Design review of a nanobody against a Sedimenticola Sel1 repeat protein

The target is a Sel1 repeat family protein from Sedimenticola: MKPNRKLFLAAALAALISTPLHADLEAGLEAYAKGDHAEAYRQYKQAAEAGDVDAFGKLAGMYLYGVGTEKDYSKSYIWFGMAQHGGDKYAEKFKLAASSAMTLDKVKKAEEILAGYIKRLEE

The starting nanobody, numbered sequentially rather than by an antibody scheme, is: QVQLVESGGGLVQPGGRLRLSCAASGFTIGEGIMQWYRQSPGTERELVAAIYSPGGATDYGDSVKGRFTISRDNAKTTVYLEMNSLKPEDTATYYCSALTWQGEYWGRGTQVTVSS

Predicted structure:
């Protein structure tokens, strides 16, 4: 099952003009393998913000456990929600893990942000 | 590298008790979701119990609720499954699983047999 590609198609076109779509993700994976978690975070964040679906769960996990960045359960929830929408079969469990550490008010706010992102992806 | 080693299985009479242990290495058990699955021949693996990180919330399969308890000891890097009121239907190979944001890992399994 493939996710809605409108947002990702636009990001892919930008990447073809300046960089390959997966270059930042691959740089992040290399940095992570070397133990450079701060660099892995920067590269995963760039990849995810450029619409690389395979980076969503990587970034979300770094926020969930504070690897390479400070813990941020709200951002983790949102990025795991994006990963779930993109077909990541494990993202739902981690999204629930993030929400279990959040207040209901923070979950509601994160859900509103997530819904907005998903709506833009489907347009 | 993540390694999971289950122990504590064996033969027990109906109504008996067992405690399974899963020793984890190469993985911080507070940075993932630790799970117990079981499988009988000819069936799919089924979730028995999970313990979540962060927060420590637990989840159980319907057939084991109230009889089984999952717990963890972060200092010993070990996850437990306390099994009470065992039934013949609980006979299976029990697998420890670590679902991390980097991947899913499985132990080799330990056999539990509940028989008169």
């Amino acid at each position: 099952m493939k996710p809605n590609r409108k947002l990702f198609l636009a990001a892919a076109l930008a990447a073809l003009i300046s960089t390959p779509l997966h270059a930042d993700l691959e740089a992040g994976l290399e940095a992570y393998a070397k133990g450079d978690h701060a660099e892995a975070y920067r590269q995963y964040k760039q990849a995810a913000e450029a619409g690389d679906v395979d980076a969503f769960g990587k970034l979300a996990g770094m926020y969930l456990y504070g690897v390479g960045t400070e813990k941020d359960y709200s951002k983790s929830y949102i990025w795991f929600g994006m990963a779930q929408h993109g077909g990541d079969k494990y993202a739902e469990k981690f999204k629930l893990a993030a929400s279990s550490a959040m207040t209901l008010d923070k979950v509601k706010k994160a859900e509103e942000i997530l819904a907005g992102y998903i709506k833009r992806l489907e347009e | 590298q993540v390694q999971l080693v289950e122990s504590g299985g064996g033969l027990v009479q109906p109504g008996g008790r067992l405690r399974l242990s899963c020793a984890a290495s190469g993985f911080t058990i507070g940075e993932g979701i630790m799970q117990w699955y079981r499988q009988s021949p000819g069936t799919e693996r089924e979730l028995v119990a999970a313990i979540y990180s962060p927060g420590g919330a637990t989840d159980y399969g319907d057939s084991v609720k109230g009889r089984f308890t999952i717990s963890r000891d972060n200092a010993k890097t070990t996850v437990y499954l306390e099994m009470n009121s065992l039934k013949p239907e609980d006979t299976a190979t029990y697998y420890c699983s670590a679902l991390t944001w980097q991947g899913e890992y499985w132990g080799r399994g330990t056999q539990v047999t509940v028989s008169s």

All structures and binding effects described here are model predictions, not experimental findings.

The I33L variant is predicted to bind less strongly than the starting design, which remains the baseline. I33, in the binder's CDR1, rests against target K93 and F94. Leucine is the same size but branches differently, so shape may matter here. The model cannot place the variant with confidence, however, which leaves the cause uncertain.

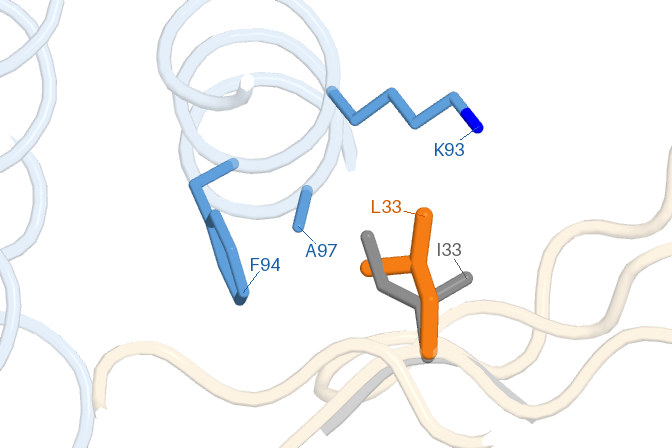
I33L beside target K93, F94 and A97, with the old side chain in gray, the new one in orange and target residues in blue. Each close-up shows one of several predicted models, with close polar atoms joined by dashes; the text goes by what most predictions agree on, which may be fewer bonds.

For W101F, in CDR3, the prediction is improved binding relative to the baseline. The tryptophan lies against target Y32, G61, M62, Y65, V67 and F94. Phenylalanine gives up V67 and F94 but adds K58, and neighbouring binder Q102 gains hydrogen bonds to target Y44 and K58. The smaller ring may let the loop settle better against these helices. W101F joins the baseline.

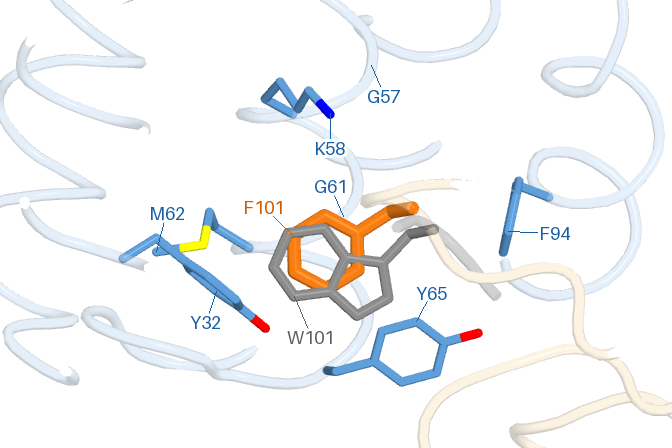
W101F among target Y32, K58, G61, M62, Y65 and F94.

According to the model, E31I likely diminishes binding by a large margin. E31 in CDR1 leans on target Y65, whereas isoleucine only grazes it, and a new contact between binder I29 and target Y32 does not compensate. A side chain branched close to the backbone may follow the tyrosine ring less well than flexible glutamate. E31 stays.

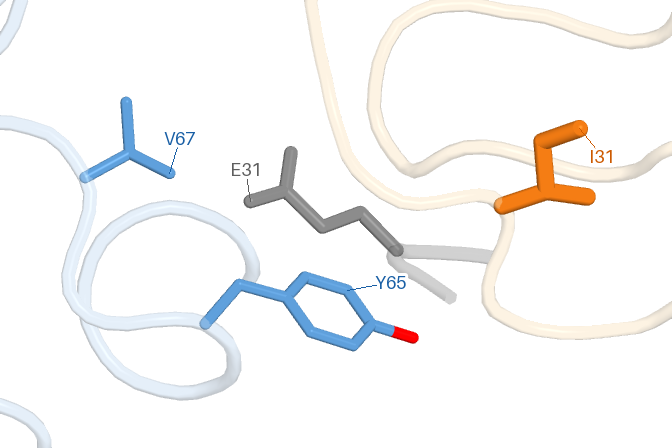
E31I near target Y65 and V67.

Predicted binding under Q102M is improved. This CDR3 glutamine touches target Y32 and hydrogen bonds to Y44 and K58. Methionine loses those bonds and lies against both Y32 and K58. A flexible nonpolar chain plausibly suits the tyrosine ring and the hydrocarbon stem of the lysine, and it costs less to remove from water than an amide. Q102M is carried forward.

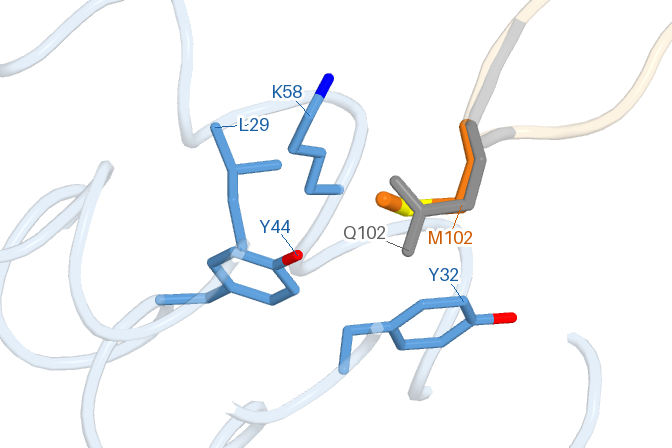
Q102M with target L29, Y32, Y44 and K58.

P54D is expected to weaken binding severely. The CDR2 proline nestles against target L64, Y73 and A97. Aspartate trades these contacts for a salt bridge with target K71, while binder Y52 loses target K93 and binder S53 loses its backbone hydrogen bond to target Y65. The charge pair seems a poor exchange for nonpolar packing and the loop shape that proline may support. The edit is dropped.

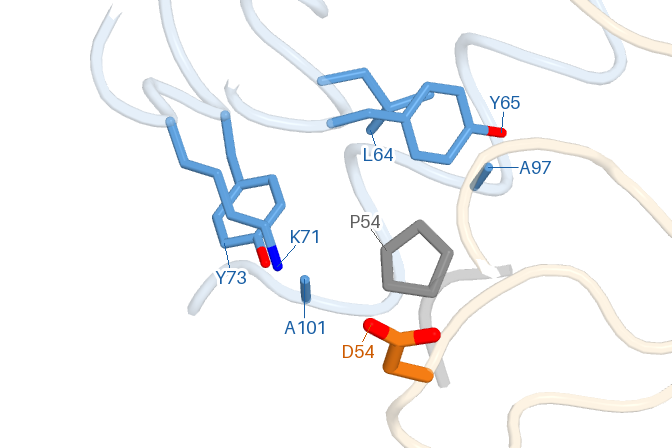
P54D with target L64, Y65, K71, Y73 and A97.

Comparing Y52N with the baseline, the computed advantage goes to the baseline. The CDR2 tyrosine lies along target K93, but asparagine makes no lasting contact with the target. It probably lacks the reach and the broad face needed to cover the lysine's stem, and Y52 is retained.

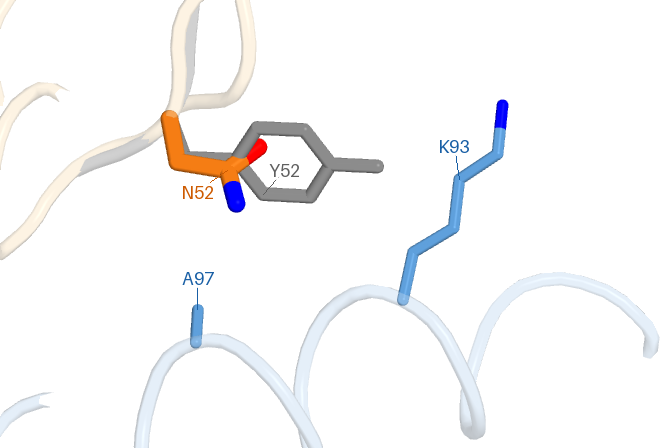
Y52N beside target K93 and A97.

The L99Y variant is modelled as binding far less strongly than the baseline. L99 in CDR3 contacts target Y90 and F94. Tyrosine keeps both and adds target K93, but binder Y52 loses its own contact with that lysine. The larger ring may crowd a shared site, although this exchange alone hardly explains so large a loss. Leucine stays.

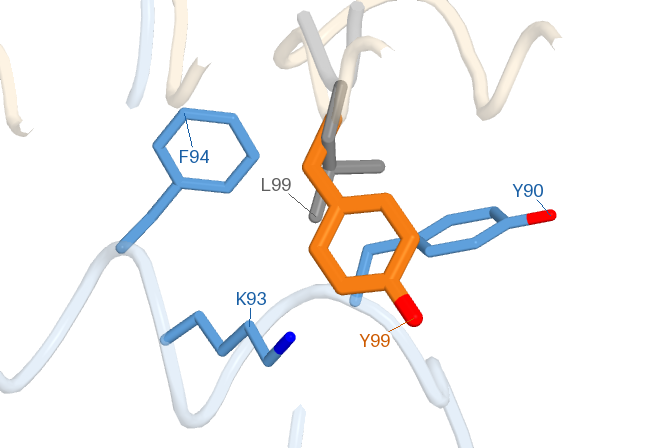
L99Y with target Y90, K93 and F94.

For P54K, the model's call is greatly weakened binding. Lysine loses the proline's contacts with target L64, Y73 and A97 and brings a positive charge close to target K71. The backbone hydrogen bond from binder S53 to target Y65 disappears again. Since both charges fare badly here, losing proline is probably the main problem, with repulsion an added cost. The baseline keeps P54.

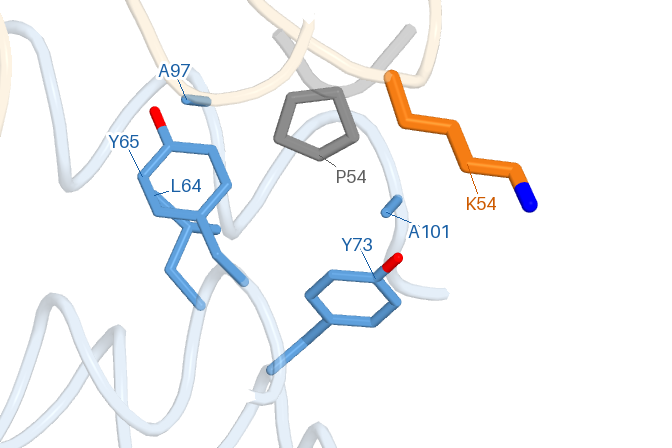
P54K with target L64, Y65, Y73, A97 and A101.

The model indicates that I33W likely reduces binding sharply. Tryptophan touches target K93 and F94 as isoleucine does, but the CDR2 contacts change. Binder Y52 loses target K93, and binder P54 leaves target L64 and A97 for Y65. The bulky ring appears to keep its own partners at its neighbours' expense, and the edit is not kept.

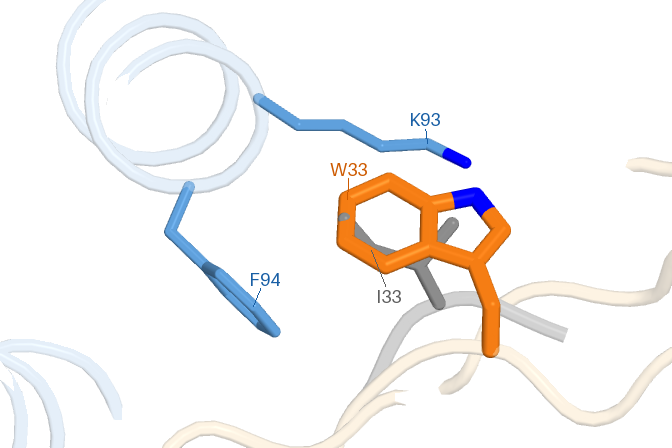
I33W beside target K93 and F94.

Under Q35K, predicted binding is heavily impaired. Q35 in CDR1 hydrogen bonds to target K93, whereas the new lysine finds no stable partner, and binder Y52 also loses contact with K93. Glutamine can accept a hydrogen bond from a lysine; a second lysine cannot, and probably repels it. Q35 remains.

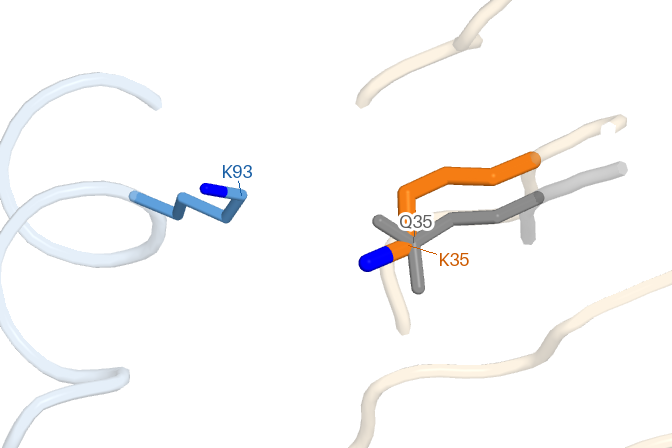
Q35K near target K93.

G32A improves binding in the model. Both glycine and alanine at this CDR1 position only brush target Y65, so the contacts do not explain the gain. One possibility is that alanine, with its more restricted backbone, steadies the loop. G32A enters the baseline alongside W101F and Q102M.

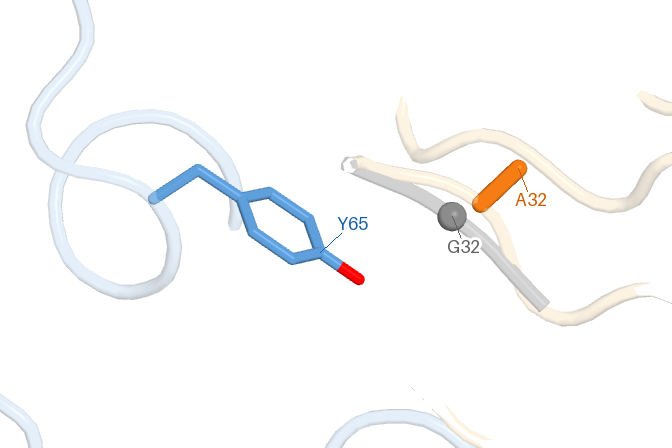
G32A near target Y65.

Between the reversion F101W and the baseline, the prediction favors the baseline. Tryptophan keeps the phenylalanine's contacts with target Y32, K58, G61, M62 and Y65 and also reaches V67 and F94. The wider contact does not account for a loss, though the larger ring may fit less comfortably. F101 is retained.

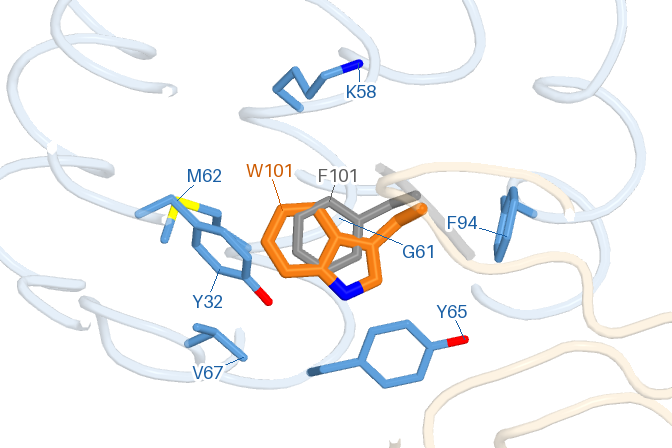
F101W among target Y32, K58, G61, M62, Y65, V67 and F94.

The A57L variant is predicted to bind more strongly than the baseline. Alanine at this CDR2 position has no persistent contact with the target. Leucine reaches target L96, and binder Y52 now touches L96 too. The longer side chain seems to complete a small hydrophobic cluster on the target helix, extending the interface. A57L is adopted.

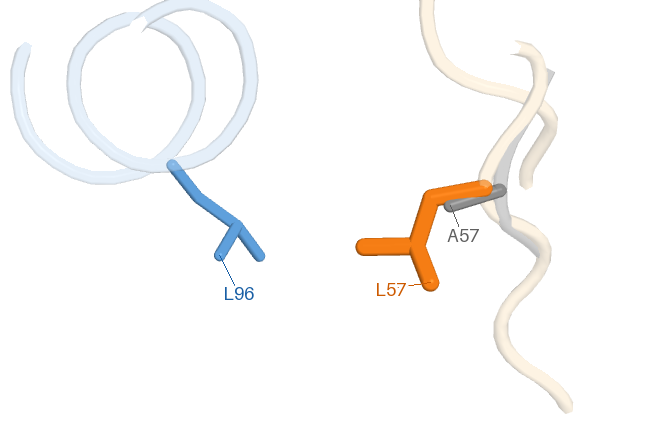
A57L beside target L96.

For Y52S, the computed outcome is weaker binding than the baseline. The tyrosine now spans target K93, L96 and A97, while serine makes only glancing contact with A97. Binder L57 picks up target S100, which does not make up the difference. As with asparagine, a small polar residue apparently cannot replace the ring, so Y52 stays.

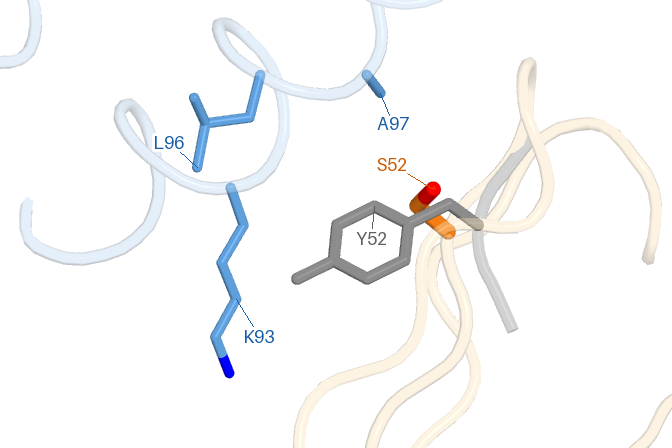
Y52S with target K93, L96 and A97.

By the model's account, I33A likely causes a large loss of binding. Alanine keeps target F94 but no longer reaches K93. Binder Q35 loses its hydrogen bond to that lysine, and binder Y52 loses target L96 and A97. A new salt bridge from binder D59 to target K93 does not rescue the variant, and it is discarded. Taken with the leucine and tryptophan results, this suggests that isoleucine's particular size and shape help organize the contacts around K93.

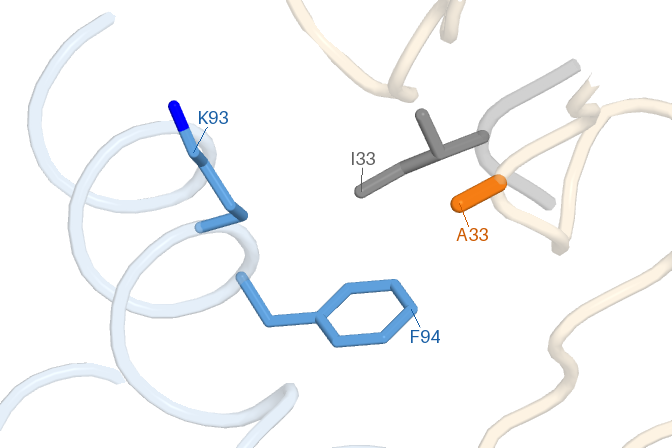
I33A beside target K93 and F94.

With F101W made on the baseline that now includes A57L, predicted binding is impaired. Tryptophan keeps target Y32, K58, G61 and Y65 but exchanges M62 for V67. Losing M62 cannot be the whole reason, because the earlier reversion keeps it and also falls behind. A better overall fit for the smaller ring is consistent with every comparison here, and F101 stays.

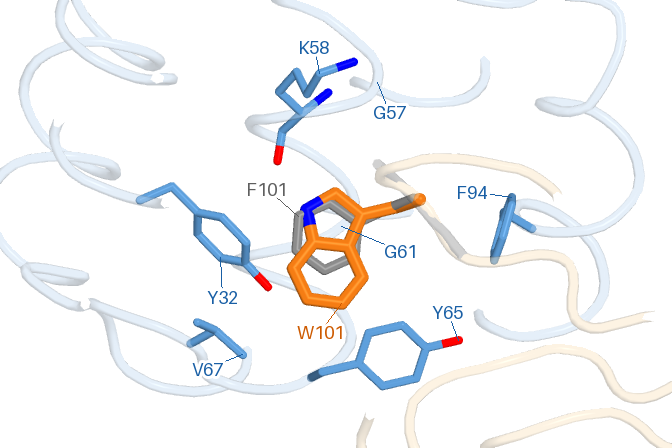
F101W among target Y32, K58, G61, Y65, V67 and F94.

The best design carries G32A, A57L, W101F and Q102M. It is predicted to bind far better than the starting nanobody, and its interface is modelled with confidence.

Its sequence is: QVQLVESGGGLVQPGGRLRLSCAASGFTIGEAIMQWYRQSPGTERELVAAIYSPGGLTDYGDSVKGRFTISRDNAKTTVYLEMNSLKPEDTATYYCSALTFMGEYWGRGTQVTVSS

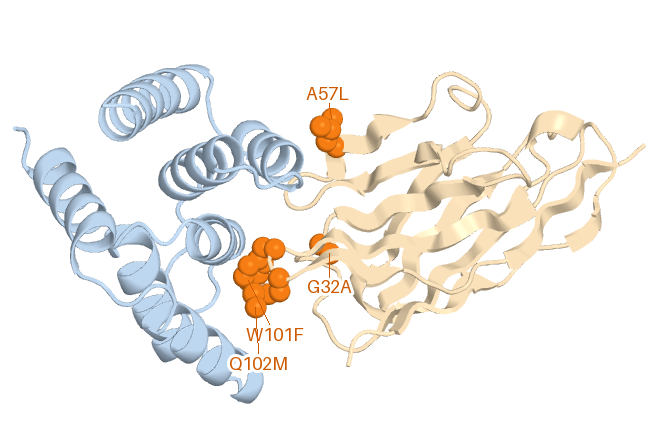
The final complex, with the target in pale blue, the binder in pale orange and the side chains that differ from the start as orange spheres.

The predictions favor a binder that covers this target's helices with closely fitted nonpolar side chains and a few well-placed hydrogen bonds. Around target Y90, K93 and F94, they favor isoleucine at binder position 33, glutamine as a hydrogen bond partner at 35, an aromatic ring at 52 and leucine at 99, with another leucine at 57 reaching target L96. Binder E104 hydrogen bonds to target Y90, although no variant tests it. Near target Y32 and K58, the model prefers phenylalanine to tryptophan at binder 101, and methionine to glutamine at 102. Around target L64 and Y65, it favors binder E31, A32 and P54, with the backbone hydrogen bond from binder S53 intact.

The predictions argue against either charge at binder position 54, lysine at 35, isoleucine at 31, small polar residues at 52, tyrosine at 99, and a smaller, larger or differently branched side chain at 33. An added contact or salt bridge is no guarantee of a predicted gain, particularly when neighbouring binder residues lose their hold on target K93 or Y65.